Editing an antibody Fv against a Bacteroidota RNA-binding S4 domain-containing protein

Target: MDKLRVDKWLWSVRIFKTRTLATNNCKKGNIKINGEKAKASANISVGDEIGVHKNGFNLVFKVQKLIAKRVGAPLAVECYEDHTSEEELNKFNDWFIGKARPEIREKGAGRPTKKERRTLEDFKDGFID

Starting Fv: VH: EVQLVQSGAEVKKPGSSVKVSCKASGGTLSLYEVSWVRQAPGQGLEWMGVILASAGLKNYAQKFQGRVTITADESTSTAYMELSSLRSEDTAVYYCARTSEETEDYFFEYWGQGTLVTVSS VL: NFMLTQPHSVSESPGKTVTISCTRSSGNIGNYFVQWYQQRPGSAPTTVIYEDSKRLSGVPDRFSGSIDSSSNSASLTISGLKTEDEADYYCQSYSLGDKDDVFGGGTKLTVL

Structure prediction before any mutation:
Amino acid sequence: MDKLRVDKWLWSVRIFKTRTLATNNCKKGNIKINGEKAKASANISVGDEIGVHKNGFNLVFKVQKLIAKRVGAPLAVECYEDHTSEEELNKFNDWFIGKARPEIREKGAGRPTKKERRTLEDFKDGFID
Amino acid sequence: EVQLVQSGAEVKKPGSSVKVSCKASGGTLSLYEVSWVRQAPGQGLEWMGVILASAGLKNYAQKFQGRVTITADESTSTAYMELSSLRSEDTAVYYCARTSEETEDYFFEYWGQGTLVTVSS
Amino acid sequence: NFMLTQPHSVSESPGKTVTISCTRSSGNIGNYFVQWYQQRPGSAPTTVIYEDSKRLSGVPDRFSGSIDSSSNSASLTISGLKTEDEADYYCQSYSLGDKDDVFGGGTKLTVL
């Protein structure tokens, strides 16, 4: 397989919970392929960078594998690399401190800890809903 | 319609390895996700890892990373789980499970009968 | 990783309704699908509910699944309880970004 619709891929690798959510986010202009807004039917290839925008955050996933059927989460993570910029990660870190429990994280701690990164991954999943 | 038939019970010494097989009777196993799930006596289910052989994808639970190897033989429709450096707490029934093919569905639709592995010191 | 917490056991009389909870320790449970499996003594598990609330073909409609985002939990509800429903029940879910599927600890249902 050398190409696949972006909306189907986003659903197949569980970036969106349902196919309809994936298609609708493309229609809303929330999805980019290599920096350009994409139609739901736009094709992608291995190596493309898929931008997902929601709630002021810009997530980026580099395509590692095209797969046309929905796979379980443990396999989905092997189909992409998270290429979200450190700027976006720091922006999320500031949001996380202000929203969840600001007194838990000391100011000036720098990069997220492993526990905070797991919370970040759960937050990114929430963008899909 | 599909049956998953697993290899027989095994008794192992601590420090050894075990390789459990899981053969599909009614289809091509490599086109489906096959997970391995274990259950210690009187305990709950614990996911170990998964393979999708046709796509060349596999992953393992963090707890078992480095000790478990999951493989598949497409010509015989058989999946394998090998667990190394066995300890007494690895005594369990080991299940293989195949996922559904239905759109938007992810669940373990077919389960093997289970293979008891006893690790005795 | 996250945990799914279930009560260790529940019991109820035939004809009554029982609810088995499954509480997620981190991440919003509504962002991921939840499955429910039934395991009778000496047998492999079988699927009852998938994708939060869908019944597998052949499962009686007295089995239902639901999600409560406010308590971050899923529930399996069995109405019109029958003695054949006596089994262990496991919820299962996942996180995107983690490599693991996770089962709840299991709930033994006794029908008295």

The site centred on a target loop and helix running from Lys65 to Glu78. Heavy-chain side chains covered Val71, Pro74 and Leu75, while the light chain also reached Arg14, Lys17 and Asp125. Binder residues carry H: (heavy) or L: (light), target residues have no prefix, and numbering is sequential along each chain. Every structure and binding outcome here was computed, and nothing was measured.

1. The L:Leu96Asn and L:Asp101Leu variant was predicted to bind more tightly than the starting design. In CDR-L3, L:Leu96 had rested against Arg14, whereas the asparagine hydrogen-bonded to that residue's backbone and to Asp125. L:Leu101 kept the aspartate's contact with Pro74, offering a better chemical match for its nonpolar ring. Either edit could have helped, and the pair became the current lead.

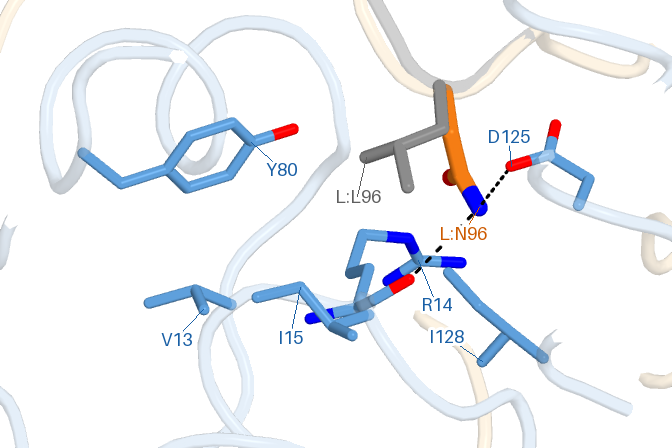
L:Leu96Asn near Arg14 and Asp125, with the old side chain gray, the new one orange and target residues blue. Dashes in these pictures mark polar contacts in a single prediction; the discussion ignores those that don't recur across predictions.

2. For the H:Ala55Gln and L:Gly30Asn variant, expected binding was on par with the current lead's. Both positions kept their backbone hydrogen bonds, to Lys65 and Lys17 respectively, which may explain their tolerance of larger side chains. The glutamine in CDR-H2 also lay against Lys65 and Ile67, without evident net benefit. Neither edit was kept.

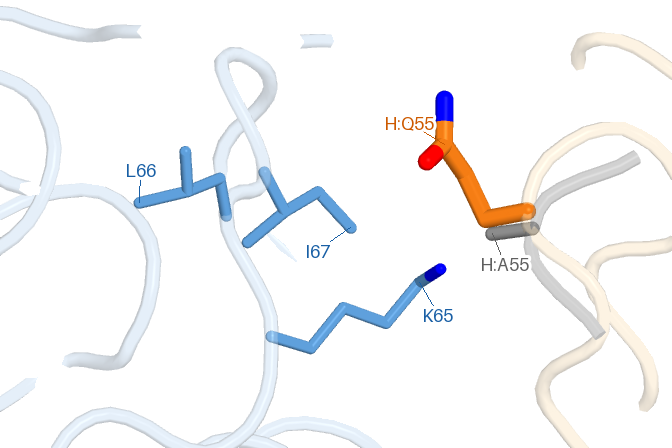
H:Ala55Gln beside target Lys65, Leu66 and Ile67.

3. Introduced together, H:Tyr106Asp and L:Tyr94His were a predicted setback for binding. In CDR-H3, the aspartate exchanged the tyrosine's packing against Val71 and Gly72 for a hydrogen bond to the Gly72 backbone. In CDR-L3, the histidine still touched Ala73 and hydrogen-bonded to Arg14, but no longer packed against the arginine. Lost packing was a plausible cause, and both edits were dropped.

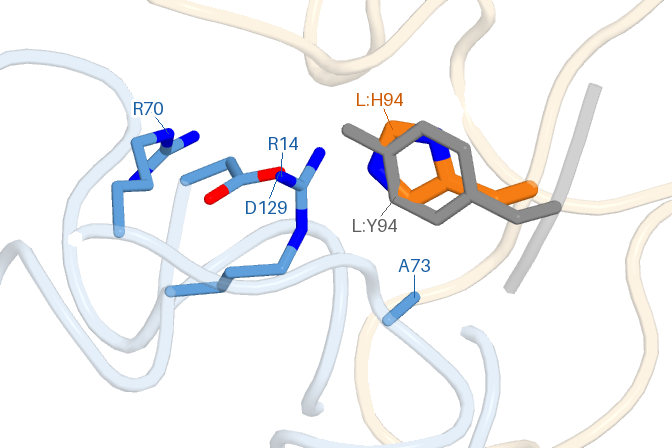
L:Tyr94His near target Arg14, Arg70 and Ala73.

4. After L:Tyr32Asp and L:Asn96Ile, the binder was predicted to bind tighter. L:Tyr32 in CDR-L1 had hydrogen-bonded to Asp122 and Asp125; the aspartate instead formed salt bridges with Arg14 and Arg70. L:Ile96 gave up the asparagine's hydrogen bonds and settled against Ile15. Elsewhere, H:Tyr106 traded Gly72 for Lys69, and L:Leu101 eased off Pro74. Pairing an acid with the arginines may have outweighed the losses, although neither edit was tested alone. Both entered the current lead.

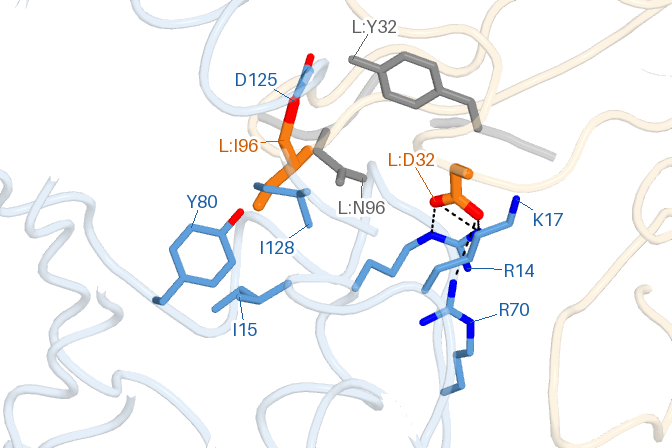
L:Asn96Ile and L:Tyr32Asp among target Arg14, Ile15, Arg70 and Asp125.

5. The H:Leu57Asp and L:Asn28Lys variant was predicted to bind far less tightly than the current lead. H:Leu57 in CDR-H2 had packed against Lys65 and Leu75, while L:Asn28 had no consistent contact. The variant could not be placed reliably, so its contacts were unknown. Putting a charge beside nonpolar Leu75 seemed the likelier problem. The pair was discarded.

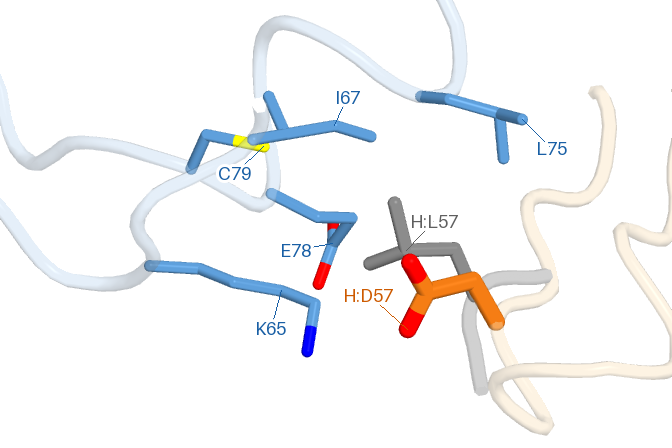
H:Leu57Asp, overlaid on the earlier pose, near target Lys65, Leu75 and Glu78.

6. For the H:Glu33Ala and L:Phe33Tyr variant, expected binding was weaker than the current lead's. H:Glu33 in CDR-H1 had lain along Val71 and Leu75 and hydrogen-bonded to the Gly72 backbone, but alanine only grazed Leu75. L:Tyr33 met Lys17 just as the phenylalanine had, which suggested that the cost came from the shortened heavy-chain residue. Neither edit was kept.

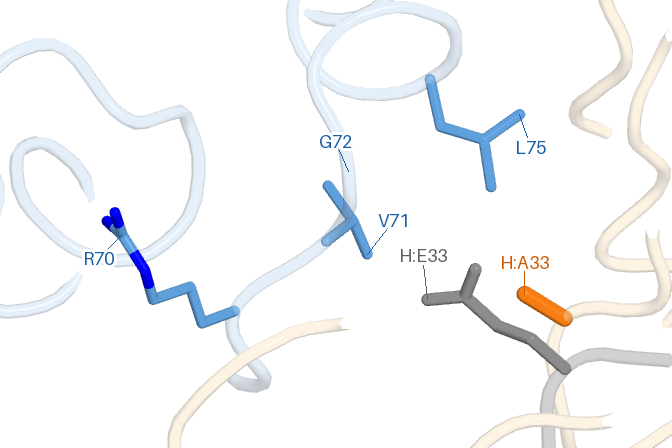
H:Glu33Ala beside target Val71, Gly72 and Leu75.

7. Introduced together, H:Glu33Gly and H:Glu104Ser were a large predicted setback for binding. Glycine removed the side chain that had spanned Val71 and Leu75, and serine replaced a CDR-H3 acid that had made a backbone hydrogen bond with Arg70. No dependable pose emerged, so lost packing and a more flexible loop remained guesses. The current lead stood.

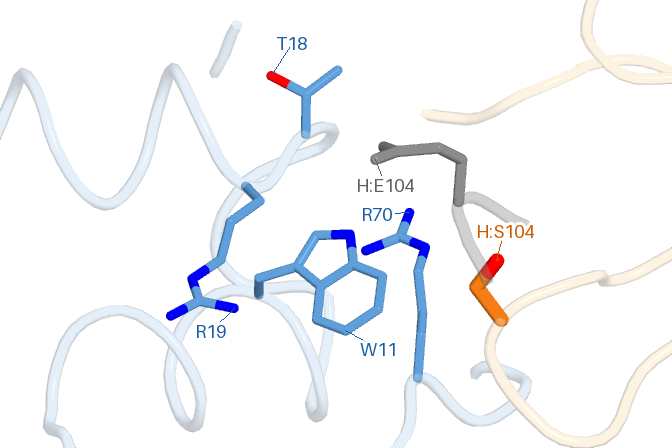
H:Glu104Ser, overlaid on the earlier pose, near target Trp11, Arg19 and Arg70.

8. After H:Glu33His and L:Asn31Ile, the binder was predicted to bind far more loosely. Histidine kept the Val71 contact and the Gly72 backbone bond but lost Leu75. L:Asn31 had only brushed Lys17, whereas the isoleucine met Asp122 and Gly126. The pose shifted, taking H:Tyr106 off Lys69 and Arg70 and costing L:Tyr94 its packing against Arg14. Preserving the Gly72 bond was apparently not enough, and both edits were dropped.

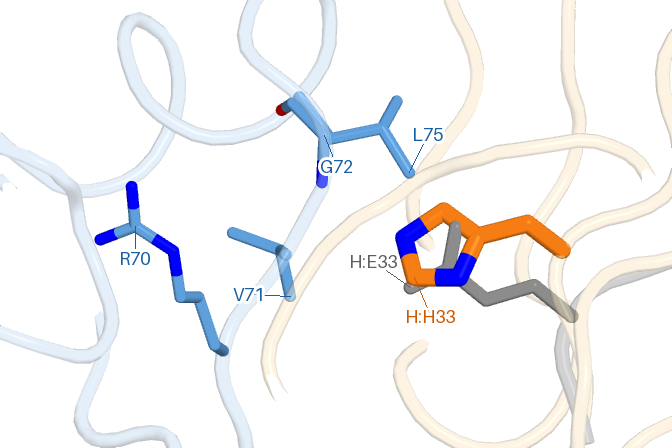
H:Glu33His beside target Val71, Gly72 and Leu75.

9. The H:Val50Asp and H:Leu52Phe variant was predicted to bind far less tightly than the current lead. Both original CDR-H2 residues had packed against Leu75, and the variant gave no trustworthy pose. Aspartate may have buried an unpaired charge, phenylalanine may have crowded the site, or both. Neither was carried forward.

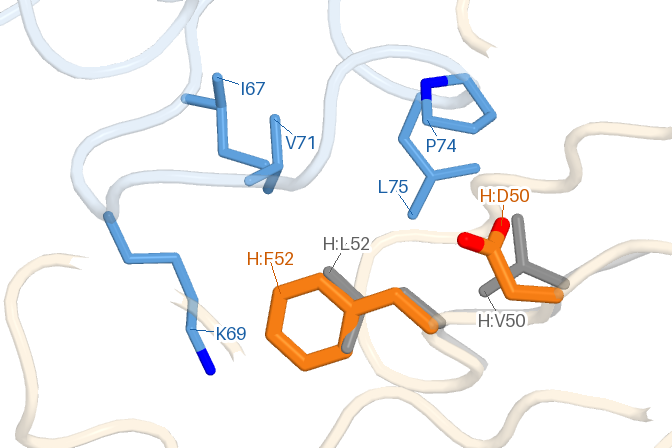
H:Leu52Phe and H:Val50Asp, overlaid on the earlier pose, near target Val71, Pro74 and Leu75.

10. For the H:Glu104Thr and L:Leu101Trp variant, expected binding was far weaker than the current lead's. Threonine lost the backbone bond with Arg70 and only skimmed the target. Tryptophan covered Pro74 more fully than leucine had, but the pose moved, separating H:Leu57 from Lys65 and H:Tyr106 from Lys69. The bulky ring or the altered CDR-H3 could have caused that shift. The pair was discarded.

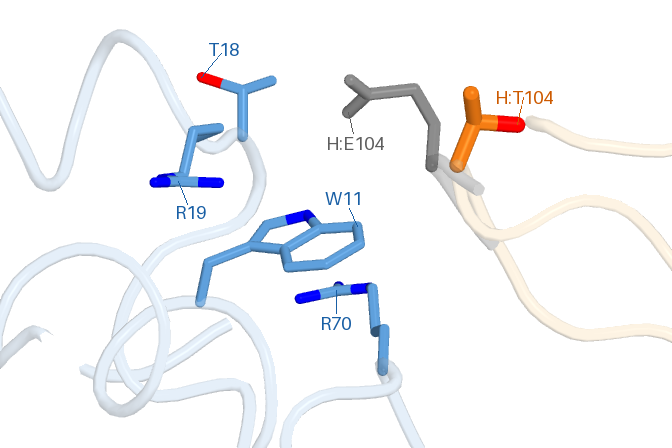
H:Glu104Thr near target Trp11, Arg19 and Arg70.

11. Introduced together, H:Glu104Asp and L:Lys99Glu were a predicted setback for binding. The aspartate exchanged the Arg70 backbone bond for a salt bridge with Arg19. L:Lys99 had scarcely reached Pro74 and Val77; the glutamate packed against Val77 and paired with Lys114, but sat close to Glu78. H:Asp105 also lost its salt bridge with Arg14. Repulsion and lost contacts may have outweighed the new pairings, and neither edit was kept.

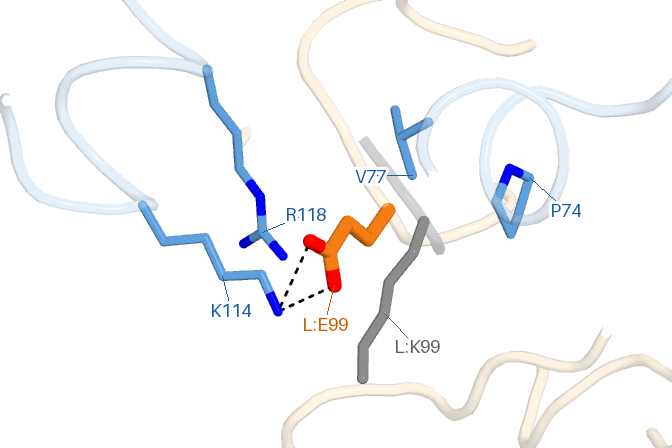
L:Lys99Glu near target Pro74, Val77 and Lys114.

12. After H:Val50Ile and L:Gly27Thr, the binder was predicted to bind about as before. Isoleucine kept Leu75 and added Pro74, suggesting room for a slightly larger aliphatic side chain. The threonine just reached Asp122 from a position that had lacked steady contact. Meanwhile, H:Glu104 moved from Arg70 to Trp11 and H:Asp105 lost Arg14, perhaps offsetting any gain. The current lead was unchanged.

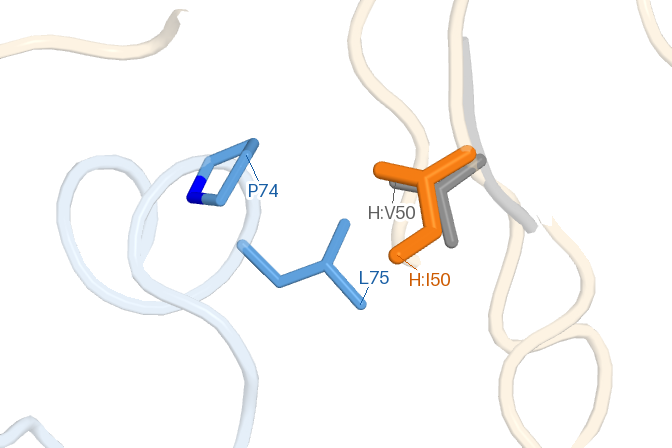
H:Val50Ile beside target Pro74 and Leu75.

13. The L:Asn28Tyr and L:Gly30Glu variant was predicted to bind about as well as the current lead. The tyrosine gained packing against Arg118, and the glutamate retained the glycine's backbone bond with Lys17. As in step 2, this stretch of CDR-L1 appeared to accept larger side chains without rewarding them. Neither edit was kept.

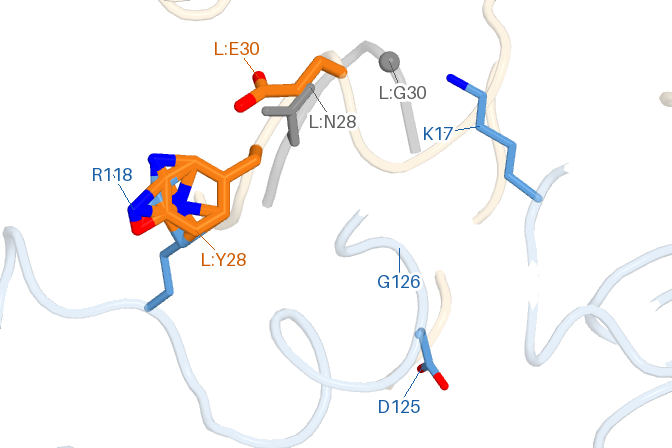
L:Asn28Tyr and L:Gly30Glu near target Lys17, Arg118 and Asp125.

14. For the H:Glu104Asp and L:Asp32Tyr variant, expected binding was weaker than the current lead's. The restored tyrosine returned to Asp125, giving up the salt bridges with Arg14 and Arg70. H:Asp104 hydrogen-bonded to Trp11 instead of Arg70, the pose shifted, and H:Asp105 lost Arg14. This fitted a preference for an acid at L:32, though H:Glu104Asp had also featured in the step 11 setback. Both edits were dropped.

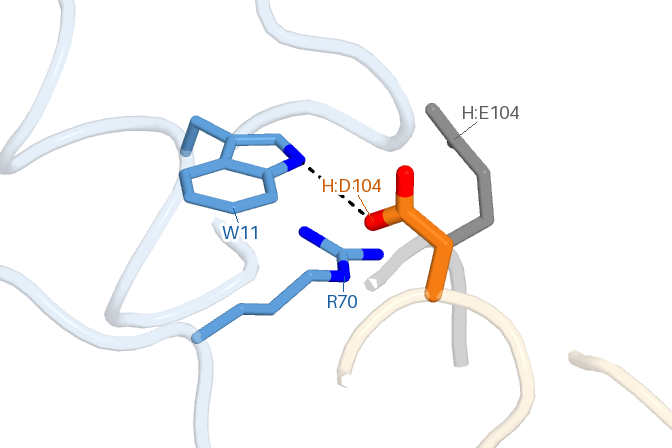
H:Glu104Asp near target Trp11 and Arg70, with the old binder overlaid on the new pose.

15. Introduced together, H:Thr103Glu and L:Tyr94Glu were a predicted improvement for binding. H:Thr103 had only grazed Trp11 and Arg70, whereas the glutamate formed a salt bridge with Lys8. L:Tyr94 had packed against Arg14 and Gly72 through Pro74; its replacement kept Arg14 and Ala73, adding a salt bridge to the former and a hydrogen bond to the latter's backbone. H:Glu104 switched from Arg70 to Arg19 and H:Tyr106 bonded to the Gly72 backbone, while H:Leu31 lost Lys69 and H:Asp105 lost Arg14. Better charge matching was a plausible explanation, and both edits were kept.

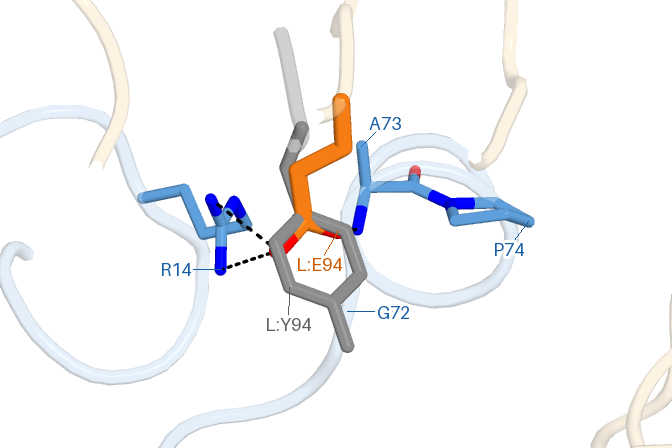
L:Tyr94Glu beside target Arg14, Gly72, Ala73 and Pro74.

The step 15 design was the best overall, with a confidently modelled interface and far better predicted binding than the start. It carried H:Thr103Glu, L:Tyr32Asp, L:Tyr94Glu, L:Leu96Ile and L:Asp101Leu.

Final Fv: VH: EVQLVQSGAEVKKPGSSVKVSCKASGGTLSLYEVSWVRQAPGQGLEWMGVILASAGLKNYAQKFQGRVTITADESTSTAYMELSSLRSEDTAVYYCARTSEEEEDYFFEYWGQGTLVTVSS VL: NFMLTQPHSVSESPGKTVTISCTRSSGNIGNDFVQWYQQRPGSAPTTVIYEDSKRLSGVPDRFSGSIDSSSNSASLTISGLKTEDEADYYCQSESIGDKDLVFGGGTKLTVL

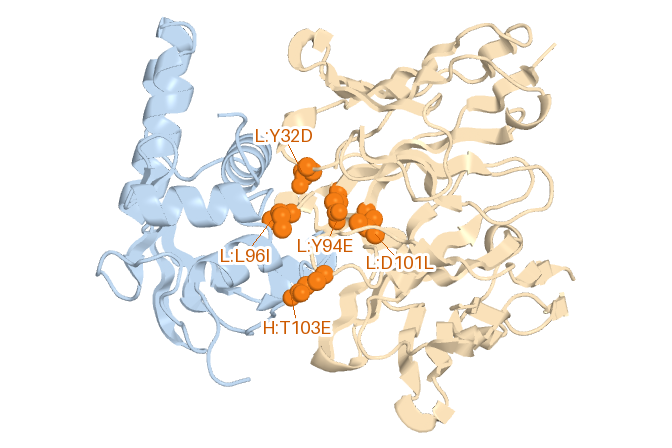
The final complex, with the target pale blue, the binder pale orange and side chains that differ from the start as orange spheres.

The predictions favored a binder that combined nonpolar packing around Pro74 and Leu75 with acids facing the target's basic residues. Because edits came in pairs, preferences at single positions remained inferences. The packing came from H:Trp47 and aliphatic side chains at H:50, H:52, H:57 and L:101, with L:Ile96 against Ala73 and Val77. H:Glu33 and H:Tyr106 held the loop at Val71 and Gly72. The favored acids were L:Asp32 and L:Glu94 at Arg14, H:Glu103 at Lys8 and H:Glu104 at Arg19, alongside the unedited L:Asp52 at Lys17.

The predictions disfavored variants that put aspartate into the CDR-H2 patch over Leu75, large aromatics at H:52 or L:101, or an acid beside Glu78. They also disfavored every variant that replaced H:Glu33 or H:Glu104, even when aspartate preserved the charge at H:104.